The starting design is a nanobody modelled against a largely helical surface of the GrpE HSP-70 cofactor from Alphaproteobacteria. All structures and binding effects described here are computed predictions, and none has been measured.

The target sequence, possibly a single domain of the protein: MIFVAGTMTMNPEIIDDFKAEVAAMVDKVRAEDGCLHYSLLVEDADKGLVNVLEKWRDDDALLVHFGQPWIMAFFEKFFPHMQDTTVKVFDISGERPLPGSE

The starting nanobody: EVQLVESGGGLVQPGRSLTLSCAASGFTMSSYIMTWYRQAPGKQRELVAFIVRKVTNYADSVKGRFTISRDNAKNSIYLQMNSLRPEDTALYYCAAYDYLAMYMKGPEKYWGQGTQVTVSS

Residues are numbered sequentially along each chain, without an antibody numbering scheme. In the binder's CDR2, Phe50, Val52, Arg53 and Val55 cover the target's stretch from Asp59 to Gly67. Ile33 in CDR1 meets target Phe66, Gly67 and Met72, and framework Leu47 rests on target Pro69. CDR3 gathers Tyr99, Met102 and Tyr103 around target Phe66, while its Lys109 forms a salt bridge with target Glu76. Each trial mutates the working design, the best so far, and is compared with it.

What happens with M102P and K109T, both in CDR3? The pair is predicted to be neutral and is not kept. Proline holds on to target Phe75 but loses Phe66, and threonine trades the salt bridge with target Glu76 for a hydrogen bond. Neither original side chain seems essential.

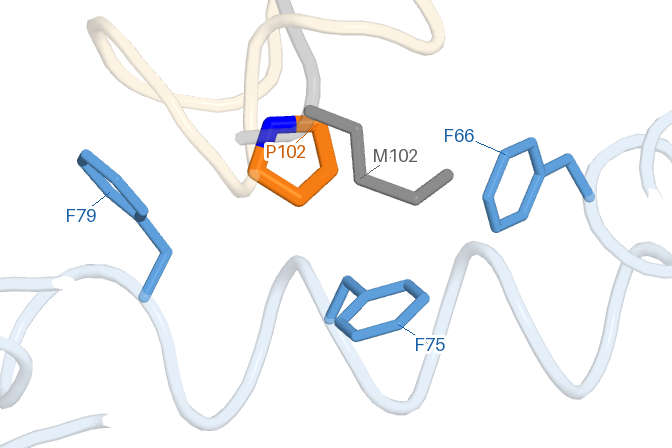
M102P, with the old side chain in gray, the new one in orange, and target Phe66, Phe75 and Phe79 in blue. In every panel, a dashed line is a polar contact in that particular model; a bond that most other predictions lack is treated as absent in the text.

How do K105P and P107G fare in the same loop? Predicted affinity is higher, and both enter the working design. Lys105 only grazed target Phe79, whereas Pro105 sits against Met82. Gly107 gives up the old proline's contacts with target Glu76 and Phe79. Binder Tyr99 leaves Phe66, but Tyr103 gains target Val4 and Phe79 and a backbone hydrogen bond to Thr85. Moving the proline may reshape the loop and seat Tyr103 better, though the two mutations cannot be judged separately.

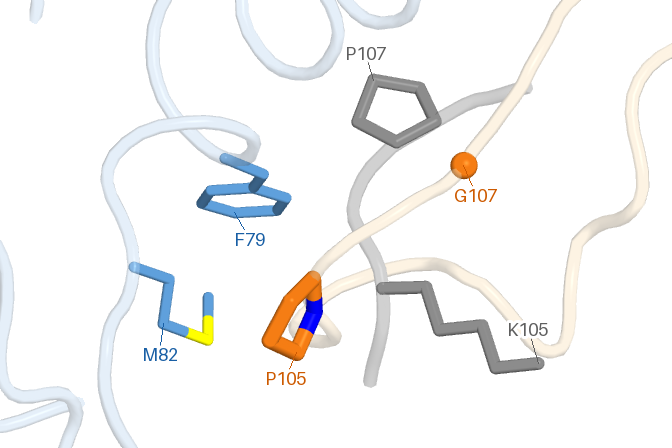
K105P and P107G near target Phe79 and Met82, with the old binder laid onto the new pose.

What does A101K do in CDR3? It is predicted to be beneficial and is carried forward. Alanine had no stable contact with the target, and lysine merely brushes Phe79. Binder Tyr103 picks up target Met8, so the benefit may be indirect; the lysine's own contact hardly explains it.

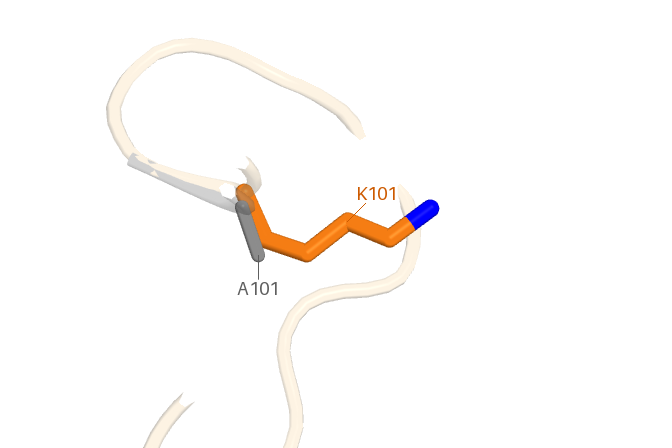
A101K, with no target residue close enough to be drawn.

Does I33L in CDR1 make a difference? Predicted affinity is about the same, so isoleucine stays. Both side chains lie against target Phe66 and Gly67, suggesting that this spot accepts either branching pattern in a hydrophobic residue of this size.

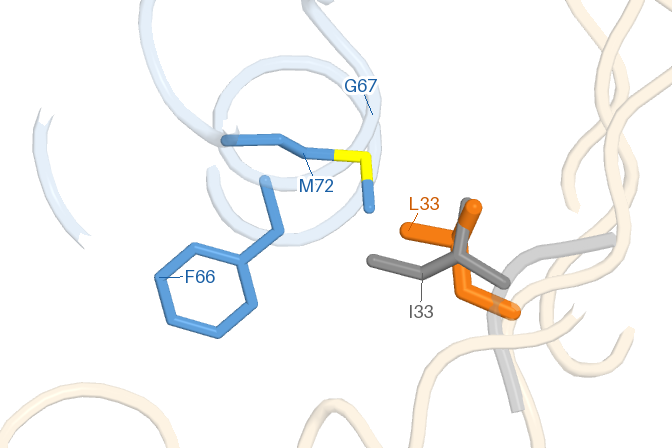
I33L beside target Phe66, Gly67 and Met72.

What about F50W in CDR2? It scores far below the working design. Tryptophan keeps phenylalanine's contacts with target Val64 and Gly67 and even adds a hydrogen bond to the Gly67 backbone, but binder Tyr97 loses target Met72. The larger ring may disturb the neighbouring fit by more than a hydrogen bond can repay.

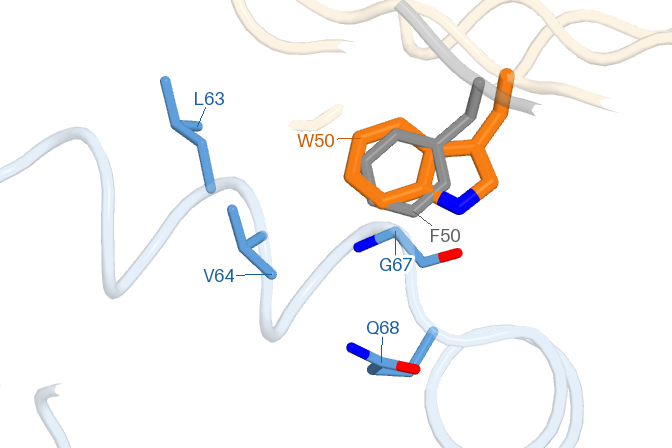
F50W among target Leu63, Val64, Gly67 and Gln68.

How does the design respond to V52M in CDR2 with P105A in CDR3? The predicted effect is strongly negative. Val52 had rested on target Leu63 and Pro105 on Met82, but the variant cannot be placed reliably on the target, so its contacts are unknown. Crowding by the longer methionine or loosening of the loop could each be responsible.

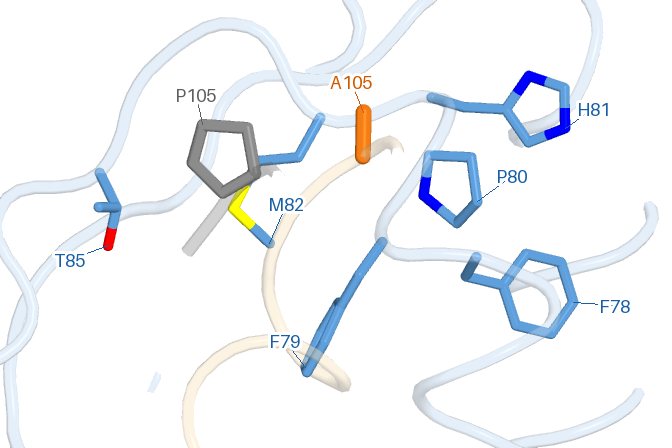
P105A near target Phe79, Pro80, Met82 and Thr85, with the variant laid onto the earlier design's pose.

What if I33L is paired with M102A in CDR3? Together they are predicted to be harmless but bring no gain, so neither is kept. Leucine again matches isoleucine's contacts. Alanine still reaches target Phe66 and Phe75, as methionine did, and binder Tyr97 gains Phe75. Position 102 apparently lies close enough to these rings for a methyl group to serve.

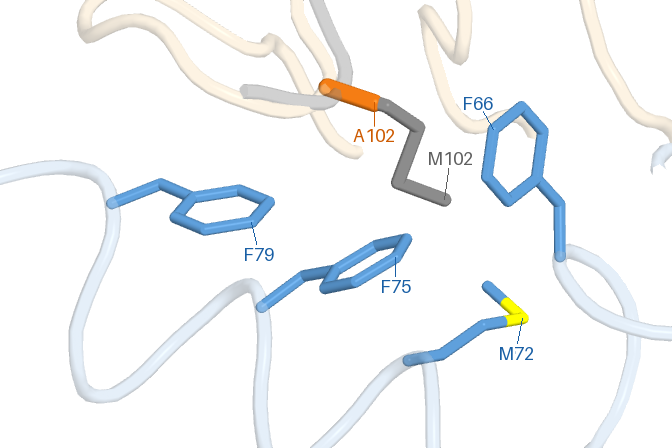
M102A facing target Phe66, Met72, Phe75 and Phe79.

Where do R53V in CDR2 and P105Y in CDR3 lead? Predicted affinity is lower. Valine preserves arginine's contact with target Leu63, but tyrosine leaves Met82 and only skims Phe79 and Pro80. Binder Tyr103 loses target Val4 and its hydrogen bond to Glu54, and binder Lys109 comes away from Glu76. The losses cluster in CDR3, which hints at the missing proline without clearing R53V.

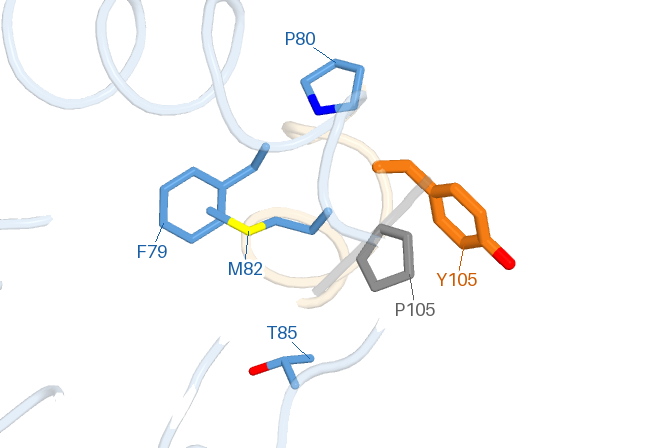
P105Y alongside target Phe79, Pro80, Met82 and Thr85.

What comes of P105K and K109E in CDR3? The combination is predicted to be highly deleterious. Lys105 exchanges the proline's contact with target Met82 for a faint one with Phe79, and binder Tyr103 loses target Val4 and Met8. Where Lys109 lay against target Met72 and Glu76, glutamate now puts a negative charge beside the negative Glu76. Repulsion and an altered loop may both contribute.

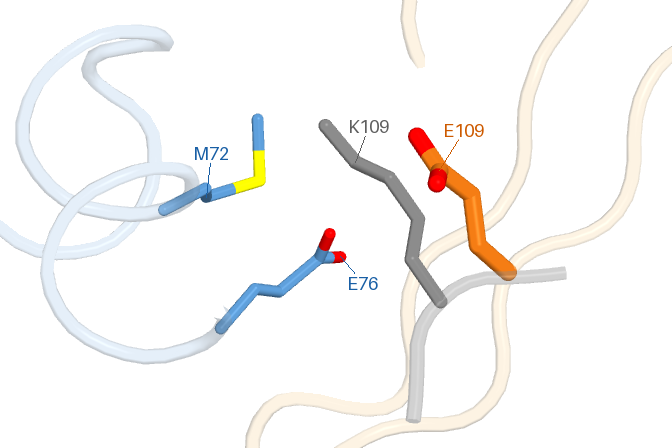
K109E next to target Met72 and Glu76.

And Y99I with Y103K, also in CDR3? Predicted affinity is far lower, and no dependable binding pose emerges. Tyr99 had touched target Leu63. Tyr103 had nestled among target Val4, Met8, Phe66, Phe75, Phe79 and Val87, while hydrogen bonding to Glu54 and, through the backbone, to Thr85. A charged lysine probably suits such a greasy site poorly, although this trial does not separate it from Y99I.

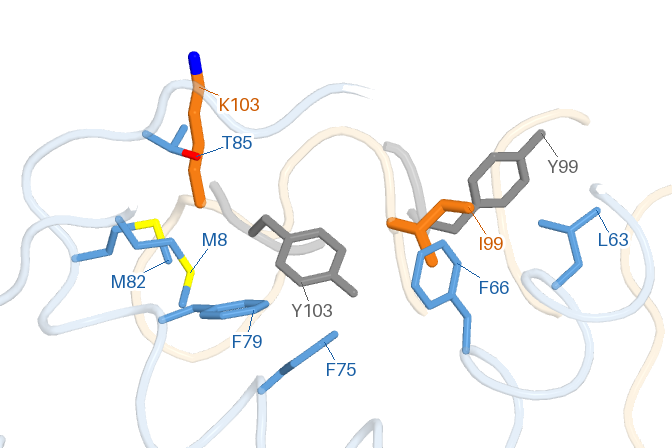
Y103K and Y99I near target Met8, Leu63, Phe66, Phe75 and Phe79, with the variant laid onto the earlier design's pose.

How do the CDR3 mutations M102I and K109T compare? They score level with the working design, which stays as it is. Isoleucine retains target Phe66 and Phe75 and adds Phe79. Threonine replaces lysine's packing against target Met72 and Glu76 with a hydrogen bond to Glu76, and binder Pro105 loses Met82. The gains and losses may simply cancel.

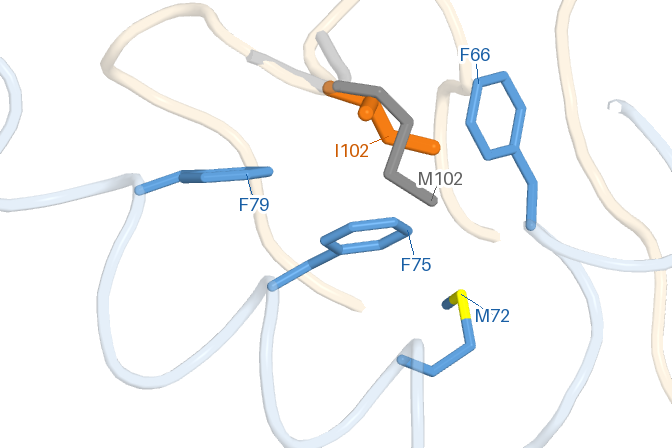
M102I with target Phe66, Met72, Phe75 and Phe79.

What do M102A and K109I do at those same positions? The predicted effect is positive, and both join the working design. Ala102 keeps target Phe66 and Phe75, while Ile109 adds Phe75 and Phe79 to the Met72 and Glu76 contacts that lysine made. In the framework, Tyr37 now meets target Met72 and Arg45 forms a salt bridge with Glu76. Binder Tyr97 gains a hydrogen bond to the Phe66 backbone, although Tyr103 loses target Val4 and Pro105 loses Met82.

Isoleucine plausibly suits this hydrophobic helix face, leaving Arg45 to pair with its acidic residue. The earlier neutral trial containing M102A points toward K109I as the source of the gain, but the two mutations may depend on each other.

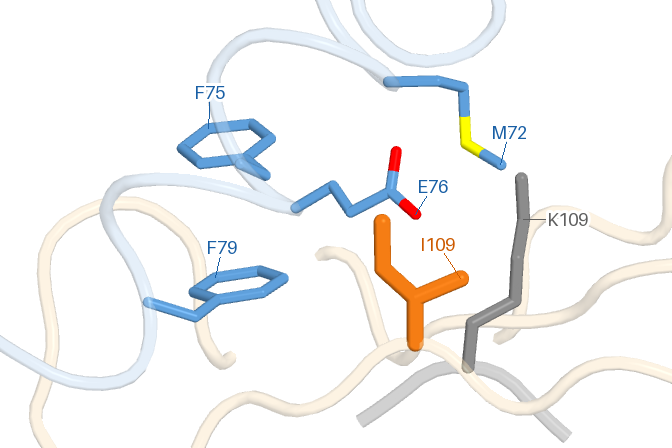
K109I against target Met72, Phe75, Glu76 and Phe79.

Does E108Q in CDR3 change anything? It is predicted to be neutral and is not adopted. Glutamate and glutamine both make only glancing contact with target Phe79, so the charge here seems to matter little. A new hydrogen bond from binder Trp111 to target Glu76 brings no evident advantage.

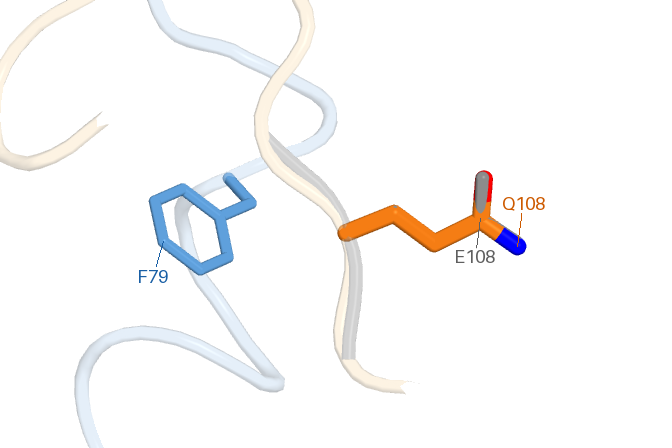
E108Q near target Phe79.

What is the effect of Y103L alone in CDR3? It is predicted to be very harmful. Tyrosine touched target Met8, Phe66 and Val87 and made hydrogen bonds with Glu54 and Thr85. Leucine touches Met8 and Phe75 and makes neither bond. Binder Ile109 also loses Phe75, while Trp111 gains a hydrogen bond to Glu76. Hydrophobicity alone appears insufficient at a site that uses tyrosine's reach, ring and hydroxyl.

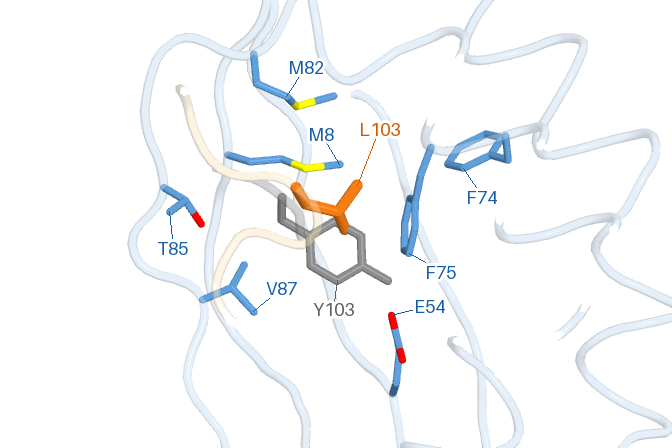
Y103L amid target Met8, Glu54, Phe75, Thr85 and Val87.

How does V52W play out in CDR2? The variant scores far below the working design. Tryptophan contacts target Leu63 just as valine did, but binder Arg53 loses that leucine, and Tyr97 loses both target Phe75 and its hydrogen bond to the Phe66 backbone. The bulky ring probably keeps other binder residues from settling against the target.

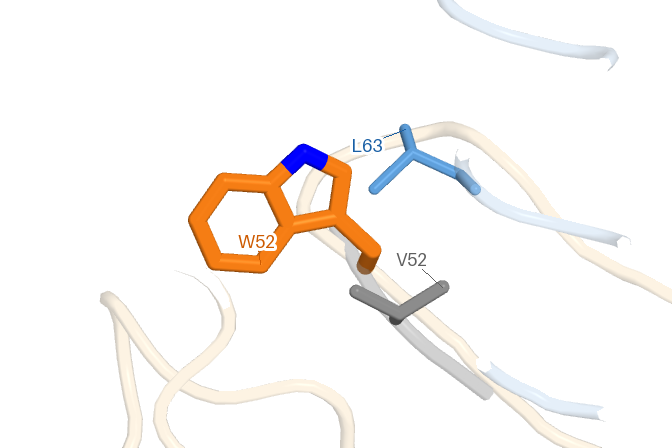
V52W beside target Leu63.

What follows from F50N in CDR2 together with Y103V in CDR3? Predicted affinity is much lower, and the binder shifts on the target. Asn50 hydrogen bonds to the backbone of target Gly67 in place of phenylalanine's packing against Val64 and Gly67. Of tyrosine's partners, Val103 keeps only Phe66. Binder Ile33, Val52 and Arg53 find new contacts, but Tyr37 leaves target Met72, Val55 leaves Asp60, and Tyr97 loses its bond to Phe66. The smaller side chains seem unable to hold the original pose, though the share of each is unknown.

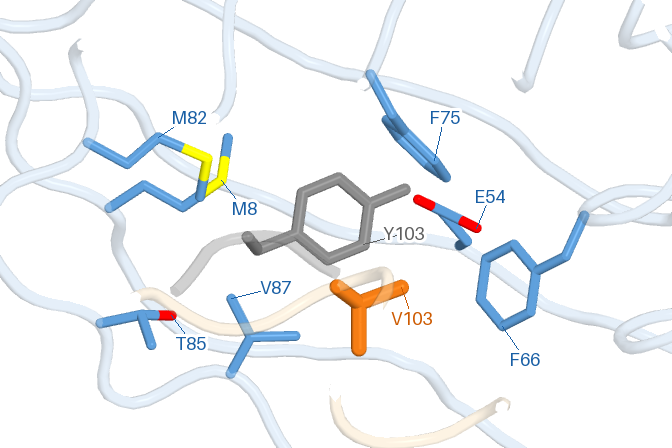
Y103V with target Met8, Glu54, Phe66, Thr85 and Val87.

What about M29V in CDR1 with P105K in CDR3? This pair is predicted to be strongly deleterious. Neither residue at position 29 makes lasting contact with the target. Pro105, which by now rests on target Gln83, gives way to a lysine that just grazes Phe79, Pro80 and Met82. Binder Tyr37 moves from target Met72 to Pro69 as Ile33 picks up Met72, and the Arg45 salt bridge and Tyr97 hydrogen bond disappear. Losing the proline's rigidity is a plausible cause, but M29V could also act from within the nanobody.

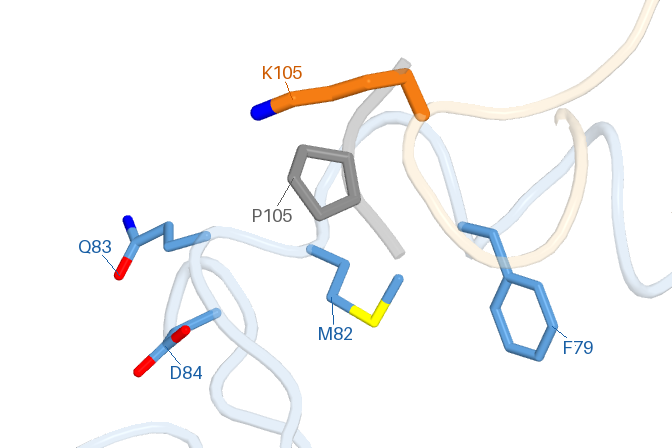
P105K near target Phe79, Met82, Gln83 and Asp84.

The best design overall carries A101K, M102A, K105P, P107G and K109I, all in CDR3. Its predicted affinity is far higher than that of the starting design, and its interface is modelled with confidence.

Its sequence: EVQLVESGGGLVQPGRSLTLSCAASGFTMSSYIMTWYRQAPGKQRELVAFIVRKVTNYADSVKGRFTISRDNAKNSIYLQMNSLRPEDTALYYCAAYDYLKAYMPGGEIYWGQGTQVTVSS

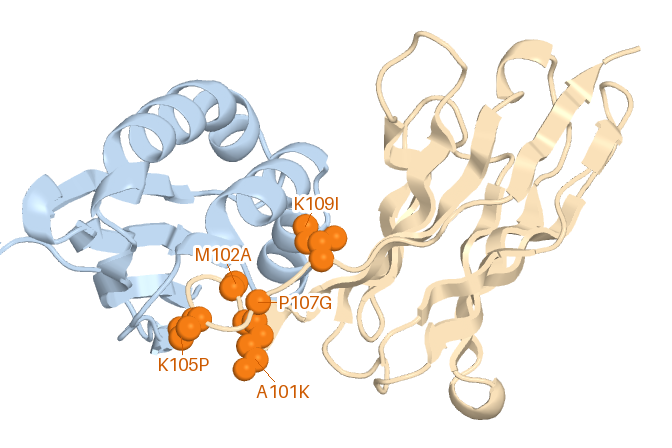
The whole final complex, with the target in pale blue, the binder in pale orange, and side chains that differ from the start as orange spheres.

For this target, the predictions favor a binder that covers the hydrophobic surface of Phe66, Met72, Phe75 and Phe79 while satisfying nearby polar groups. Binder Tyr97 spans that surface, and Tyr103 reaches target Met8 and Val87 with hydrogen bonds to Glu54 and Thr85. Isoleucine at 109, paired with alanine at 102, extends the coverage, while framework Tyr37 meets target Met72 and Arg45 pairs with Glu76. The favored loop also has lysine at 101, proline at 105 and glycine at 107, perhaps more for its shape than for their own contacts. In CDR2, the predictions favor phenylalanine at 50 over target Val64 and Gly67, and a compact valine at 52 against Leu63.

Binder positions 33, 102 and 108 appear to tolerate the alternatives tried. The predictions argue against tryptophan at 50 or 52 and against replacing Tyr103. With less certainty, because the evidence comes from paired mutations, they also argue against removing Pro105 or placing a negative charge at 109, beside the target's Glu76.